The target was a nucleotidyltransferase domain-containing protein from a Bacteroidota bacterium, possibly just one domain of it.

Target sequence: MISKNQIDRIKQILVKIEKPQMIYLFGSYAYGKPNESSDIDILVINDYNLPRRKRGLQARKELAKLRLPIDIIFYTPDEVNKYNDASLAFITSITQKGRKLYEQPTVE

Starting minibinder sequence: MSLKELIEEFLKEWEEKDGDVDEAEFDEKLIKYLRENGINDPEKIFKIQKAFYKKLFEGAKAEEILKELEKLIQ

Here is the predicted structure of the unmutated complex.
């Protein structure tokens, strides 16, 4: 079972490397009952300028060093907003049900 | 439409458009297929959706994705 401290470490690594706008935790660790085979499901939202499978390569490499079952997906804000009214869309269910781990502060 | 055809059709579009596809349209079709085949549990539907996108973003081929989804559908 993955601890809260390990999830916080994943968040800290992602914030440092990706400098994201938002990080969501989803899946069983956010709103289910995780077991020992459960993945840690993470959504990172940022202004990526790359095809989806090429996003976050450095972050994936660093997180692999933790040897944890981490699944990360990377979306842009525009990609998320495209489906705001599509209640059945996979990404919309994540942003509606997921747990915010990080939101970039607005410095005023 | 069969699950195999649904996956193959989406992957073809995904590859042709470098991922610039209508994910919501696909999700609606997948959920309709699952409900028509007796899968109505929202948690199981989400697990199947998650498995699809995980494999898709890993670059899996249609037959690998189909095998994974069929295991979850049982």
């Amino acid at each position: 079972m993955i601890s809260k401290n390990q999830i916080d470490r994943i968040k800290q690594i992602l914030v440092k490397i990706e400098k994201p706008q938002m990080i969501y935790l989803f899946g069983s660790y956010a709103y289910g009952k995780p077991n020992e085979s459960s993945d840690i499901d993470i959504l990172v939202i940022n202004d990526y300028n790359l095809p989806r499978r090429k996003r976050g390569l450095q972050a994936r490499k660093e997180l692999a060093k933790l040897r944890l079952p981490i699944d990360i997906i990377f979306y842009t804000p525009d990609e998320v907003n495209k489906y705001n009214d599509a209640s059945l869309a996979f990404i919309t269910s994540i942003t509606q049900k997921g747990r915010k781990l990080y939101e970039q502060p607005t410095v005023e | 439409m069969s699950l195999k055809e649904l996956i193959e059709e989406f992957l073809k579009e995904w590859e042709e458009k470098d991922g610039d596809v209508d994910e919501a349209e696909f999700d609606e079709k997948l959920i309709k297929y699952l409900r028509e085949n007796g899968i109505n549990d929202p948690e199981k539907i989400f697990k199947i959706q998650k498995a699809f996108y995980k494999k898709l973003f890993e670059g899996a081929k249609a037959e690998e994705i189909l095998k994974e989804l069929e295991k979850l559908i049982q």

All structures and binding effects here came from computation, not measurement.

For the binder's Lys50→Asn + Tyr53→Val + Lys54→Arg variant, predicted affinity fell far below that of the starting design, which remained the baseline. No reliable pose emerged. On the binder's third helix, Lys50 had formed a salt bridge with target Asp41, Lys54 had bridged to target Asp39 and Asp71, and Tyr53 had rested on target Phe90. Losing a positive charge and an aromatic ring probably hurt, though the effects could not be separated.

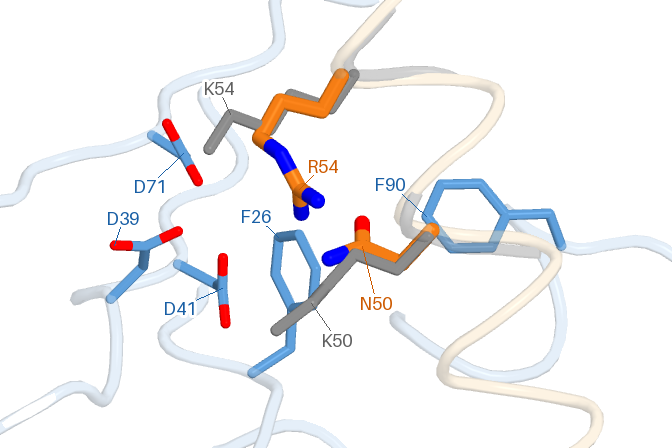
Lys50→Asn and Lys54→Arg, overlaid on the earlier pose near target Asp39, Asp41 and Asp71, with old side chains gray, new ones orange and target residues blue. In every panel, a dashed line is a polar contact in that particular model; the text follows the consensus of the predictions, so the two can differ.

Following Phe57→His in the third helix, the binder was predicted to bind more weakly, and the baseline stood. Phenylalanine had packed against target Arg52, Ile73 and Tyr75, whereas histidine kept only Ile73. The smaller, more polar ring apparently covered this patch less well in this candidate.

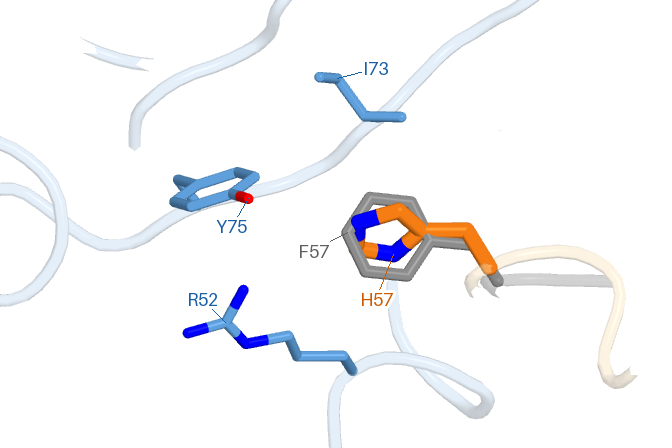
Phe57→His with target Arg52, Ile73 and Tyr75.

With Gly19→Asp + Ala24→Phe + Tyr53→Trp, the binder was expected to bind less readily, so none was kept. Loop residue Asp19 gained a salt bridge to target Arg53 and a hydrogen bond to the neighboring Arg52 backbone. In the second helix, Phe24 reached beyond target Tyr83 to Ala86, Leu88 and Ala89, while Trp53 stayed on target Phe90. However, binder Glu28 lost target Leu88 and binder Gln49 lost its packing on target Phe90, suggesting that the bulkier rings disturbed their neighbors.

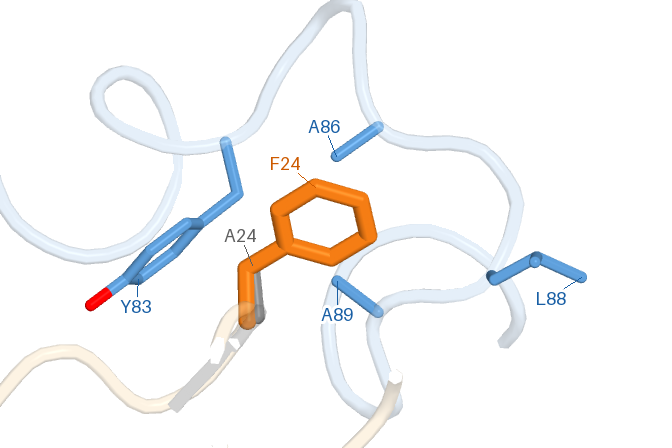
Ala24→Phe with target Tyr83, Ala86, Leu88 and Ala89.

Under Asp22→Asn + Phe46→Arg + Tyr53→Asp, predicted binding suffered badly, and the candidate was dropped without a credible pose. Loop residue Asp22 had only grazed target Tyr83, but Phe46, in the third helix, had sat against target Phe26, Tyr31, Phe90 and Ile94. Putting charges at 46 and 53, both facing hydrophobic surface, was the likely cost.

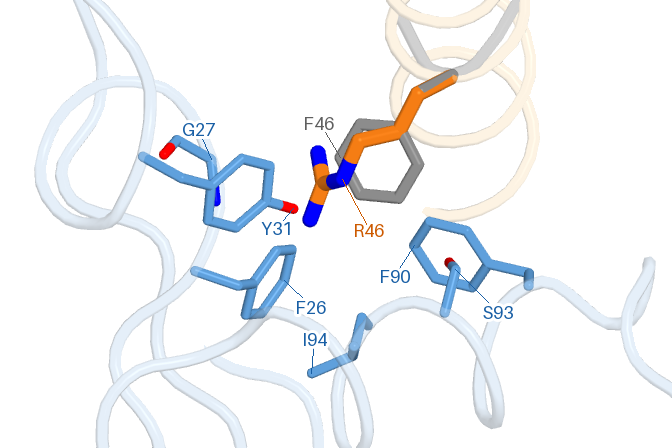
Phe46→Arg, overlaid on the earlier pose near target Phe26, Tyr31, Phe90 and Ile94.

Ala24→Val + Ile31→Met + Phe46→Pro made the binder bind far worse in the prediction, with no dependable pose, and the baseline held. On the second helix, Ala24 had touched target Tyr83 and Ile31 had touched target Leu88. Both stayed hydrophobic, whereas proline removed the aromatic ring at 46 and may have distorted the third helix.

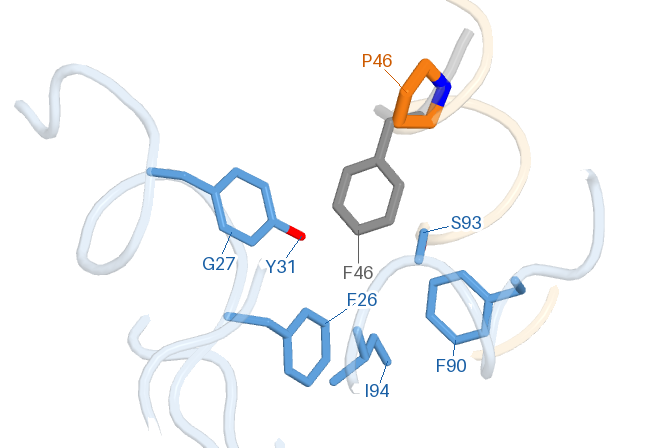
Phe46→Pro near target Phe26, Tyr31, Phe90 and Ile94.

Once Gln74→Asn was introduced, predicted binding was neither appreciably tighter nor weaker, and the substitution was not adopted. Neither amide made steady contact with the target from the binder's last position.

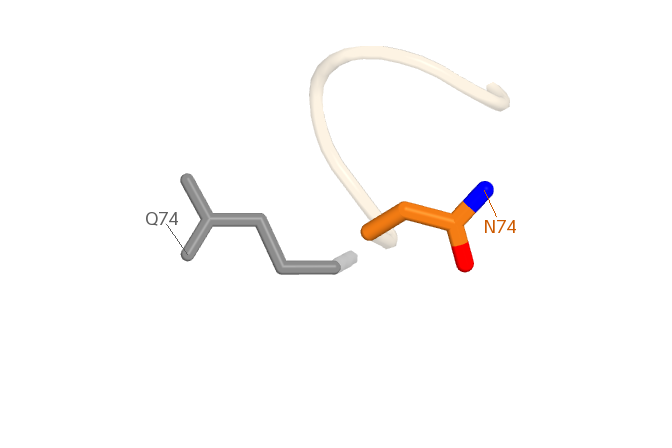
Gln74→Asn, with no target residue close enough to draw.

For the Phe46→Ala variant, computed affinity fell relative to the baseline, which was retained. Alanine kept none of the ring's contacts with target Phe26, Tyr31, Phe90 and Ile94. Since it suits helices well, the loss probably reflected missing packing.

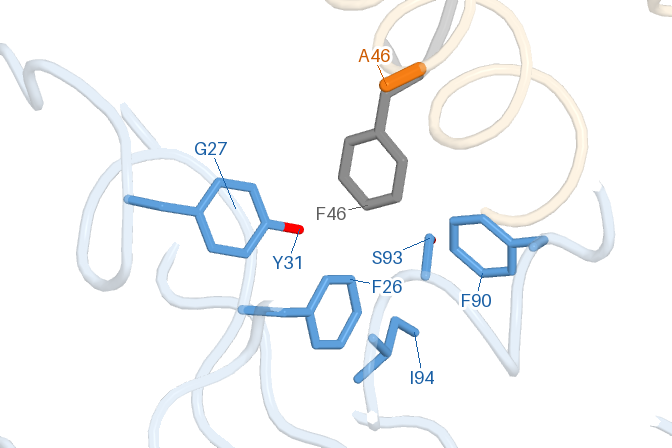
Phe46→Ala with target Phe26, Tyr31, Phe90 and Ile94.

Following Val21→Ala, the binder was predicted to bind more strongly, and this candidate became the baseline. The residue, in the loop between the first two helices, hydrogen-bonded through its backbone to target Tyr83 both before and after. The contacts did not explain the gain.

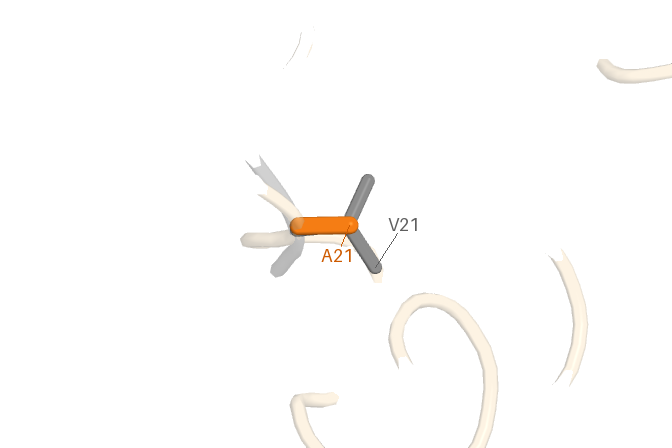
Val21→Ala, with no target residue near enough to show.

With Glu43→Lys + Phe57→His + Glu58→Tyr, all in the third helix, the binder was expected to bind about as before, leaving the Ala21 baseline in place. Positions 43 and 58 made no steady target contact in either form. His57 lost target Arg52 but this time kept both Ile73 and Tyr75. Elsewhere, binder Gly19 gained a backbone hydrogen bond to target Arg52, and target Phe26 exchanged contact with binder Phe46 for Lys50. Phe46 also lost target Ile94. Gains and losses may have canceled.

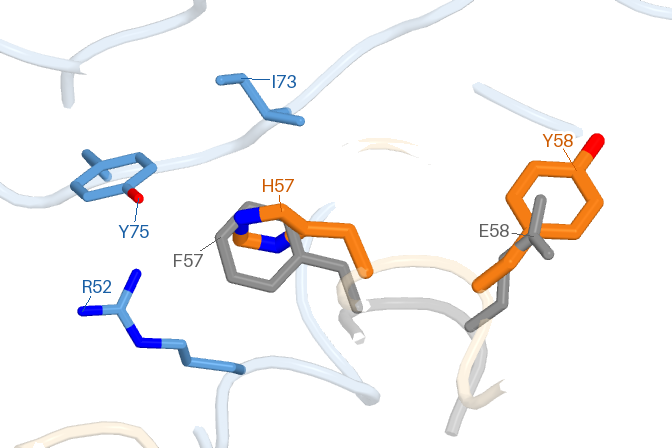
Phe57→His and Glu58→Tyr, with target Arg52, Ile73 and Tyr75.

Under Asp20→Glu + Glu23→Phe + Lys50→Ser, predicted binding suffered severely, and the candidate, lacking a reliable pose, was discarded. Loop residue Asp20 had paired with target Lys82. In the second helix, Glu23 had formed a salt bridge with target Arg52 and a hydrogen bond with target Tyr75, neither of which phenylalanine's ring could supply. Serine likewise could not replace the bridge from Lys50 to target Asp41.

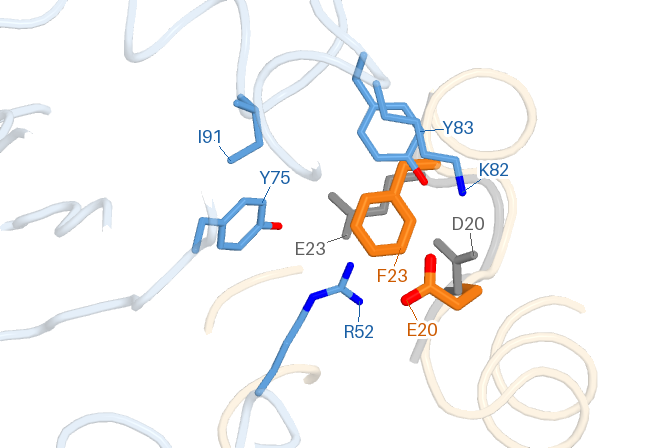
Glu23→Phe and Asp20→Glu near target Arg52, Tyr75, Lys82 and Tyr83.

Leu11→Ala + Phe46→Tyr + Phe57→His made the binder bind better in the prediction, and all three joined Ala21 in the new baseline. Position 11, in the first helix, had no steady target contact either way. Tyr46 gave up target Phe26 and Ile94 but kept Phe90, packed against Gly27 and Tyr31, and hydrogen-bonded to Tyr31 and the Gly27 backbone. His57 packed on target Ile73 and Tyr75, now with a hydrogen bond to the latter, though without the old ring's Arg52 contact.

Binder Asp18 also gained packing on target Pro51 and hydrogen bonds to Arg52, while binder Asp27 lost its packing on target Phe90. Rings able to both pack and hydrogen-bond plausibly helped, but no substitution could be credited alone, and His57 by itself had been unfavorable in the starting design.

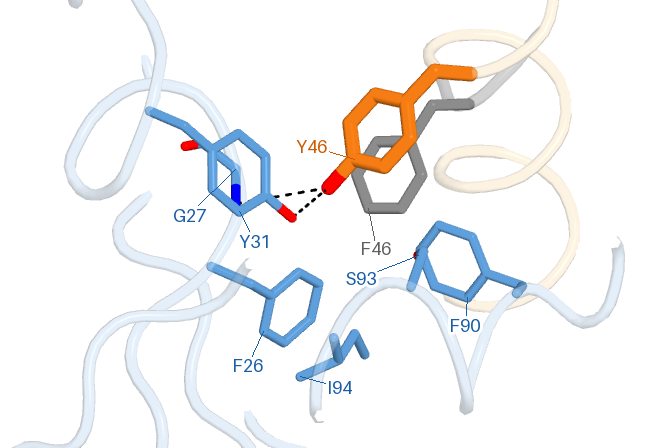
Phe46→Tyr with target Phe26, Gly27, Tyr31 and Phe90.

Once Glu36→Lys + Pro42→Glu + Glu58→Tyr was introduced, modelled binding was essentially unchanged, and the baseline stayed. Position 36, in the second helix, and position 42, in the third, remained without steady target contacts. Tyr58 removed a negative charge near target Asp71 but only brushed that residue and target Arg60, Ile70 and Ile72. Neither this nor the return of binder Asp27's packing on target Phe90 brought a clear net benefit.

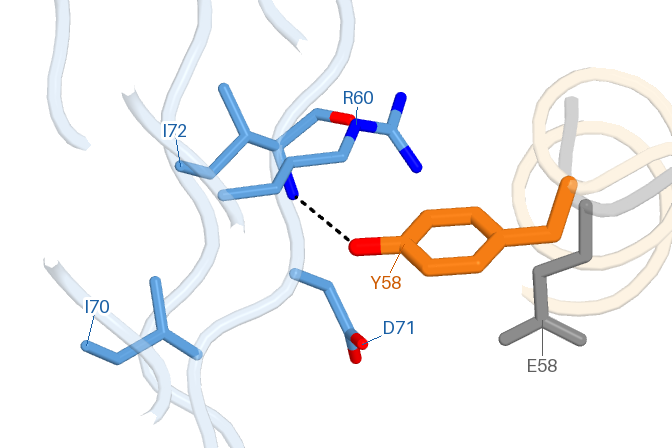
Glu58→Tyr with target Arg60, Ile70, Asp71 and Ile72.

For the His57→Gln variant, predicted affinity fell sharply, so histidine was kept. Glutamine still touched target Ile73 and hydrogen-bonded to the target backbone at Ile72 and Phe74, but lost both the packing and the hydrogen bond with Tyr75. Binder Asp18 also lost its hydrogen bonds to target Arg52. A ring against target Tyr75 seemed more valuable than new backbone bonds.

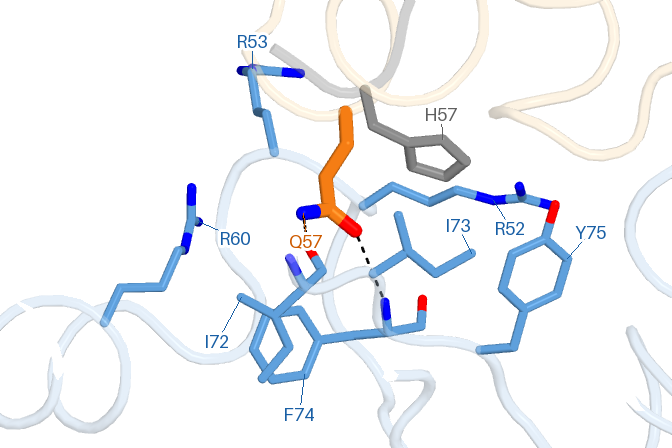
His57→Gln with target Ile72, Ile73, Phe74 and Tyr75.

Following Asp27→Leu + Tyr46→Trp + Gln49→Ile, the binder was predicted to bind much more weakly, with no trustworthy pose, and was set aside. In the second helix, Asp27 had hydrogen-bonded to the backbone of target Phe90, which leucine's side chain could not do. Tryptophan lacked the hydroxyl of Tyr46, and branched isoleucine might have fitted poorly where Gln49, in the third helix, had lain against target Phe90.

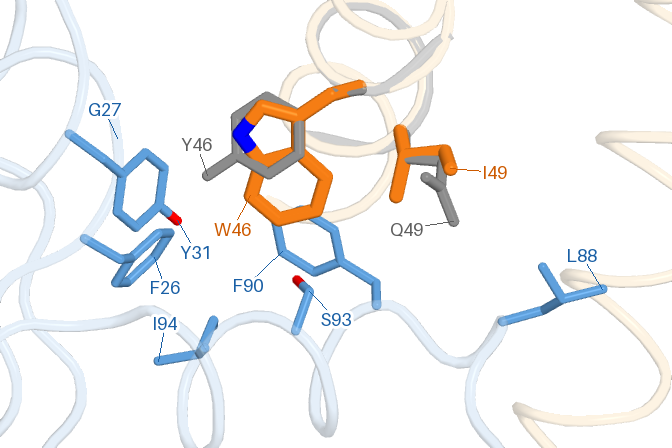
Tyr46→Trp and Gln49→Ile, overlaid on the earlier pose near target Gly27, Tyr31, Leu88 and Phe90.

With Asp18→Glu + Asp20→Glu + Tyr46→Phe, the binder was expected to bind far less readily, and the baseline stood. The longer loop residues made only glancing contacts, Glu18 with target Pro51 and Arg52, and Glu20 with target Lys82, so the hydrogen bonds and salt bridge there disappeared. Phe46 packed on target Phe26, Tyr31 and Phe90 without tyrosine's hydrogen bonds, and binder His57 lost its bond to target Tyr75. Preserving charge and aromaticity was apparently not enough.

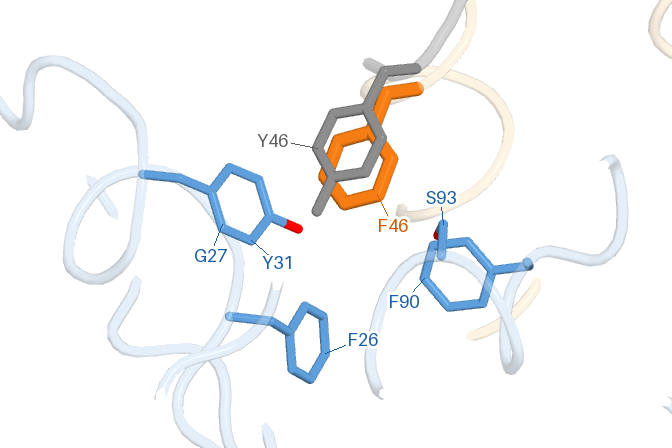
Tyr46→Phe with target Phe26, Gly27, Tyr31 and Phe90.

Under Asp22→Asn + Asp27→Glu + Lys54→Glu, predicted binding suffered heavily, no convincing pose was found, and nothing was carried forward. Glu54 put a negative charge where lysine had paired with target Asp39 and Asp71, making repulsion a likely cause. Lengthening Asp27 might also have broken its bond to the target Phe90 backbone, while Asp22 had little contact to lose.

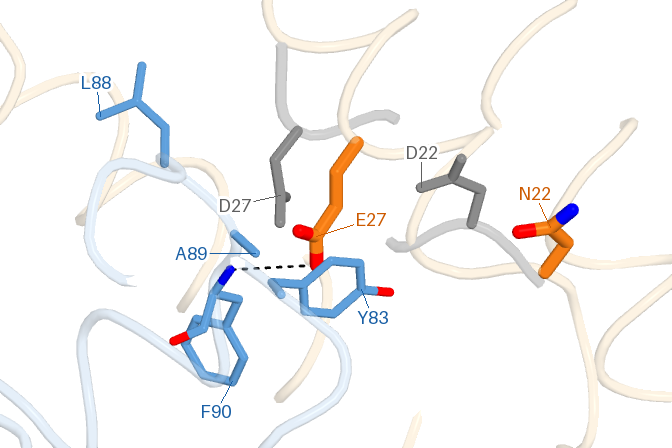
Asp27→Glu and Asp22→Asn near target Tyr83, Leu88, Ala89 and Phe90.

Glu23→Asp + Ala24→Ile + Tyr46→Glu made the binder bind far worse in the prediction, without a reliable pose, and the baseline held. Aspartate may have been too short to keep Glu23's hydrogen bond to target Tyr75, and isoleucine added bulk beside target Tyr83. Glu46 put a charge where a ring had packed against target Tyr31 and Phe90. Any of these could have contributed.

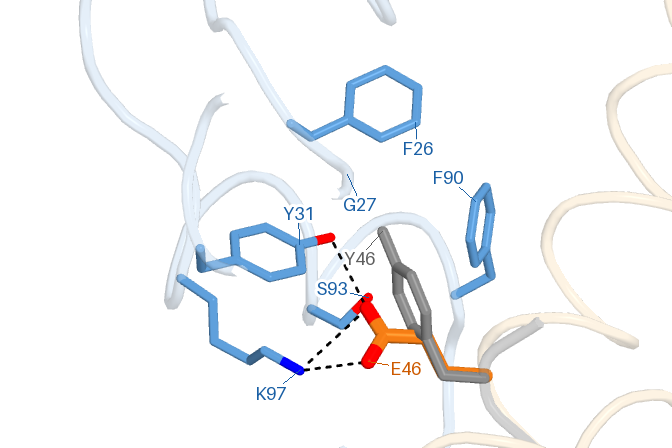
Tyr46→Glu near target Phe26, Gly27, Tyr31 and Phe90.

The best design overall carried Leu11→Ala + Val21→Ala + Phe46→Tyr + Phe57→His. It was predicted to bind far better than the starting design, through a confidently modelled interface.

Final sequence: MSLKELIEEFAKEWEEKDGDADEAEFDEKLIKYLRENGINDPEKIYKIQKAFYKKLHEGAKAEEILKELEKLIQ

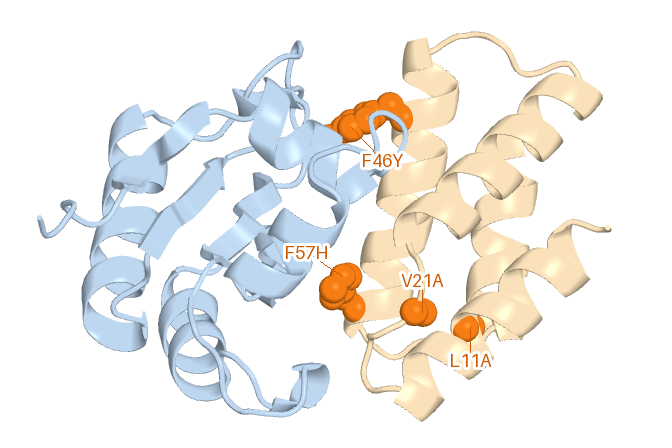
The final complex, with the target pale blue, the binder pale orange and the side chains that differ from the start as orange spheres.

The predictions favored a ring at binder position 46, against target Tyr31 and Phe90, and another at 57, against target Ile73 and Tyr75. Tyrosine and histidine added hydrogen bonds there in the best design, although histidine's value depended on its context. Alanine was preferred to valine at binder position 21.

Less directly, from combined substitutions, the predictions favored keeping binder Lys50 and Lys54 opposite target Asp41, Asp39 and Asp71, and short acidic side chains at 18 and 20 beside target Arg52 and Lys82. They also supported binder Glu23 at target Tyr75, a small Ala24 at target Tyr83, and Asp27, Gln49 and Tyr53 around target Phe90. They argued against removing either ring at 46 or 57, placing charges on the hydrophobic patch, facing the target's aspartates with an acid at 54, or adding bulk at the expense of existing contacts.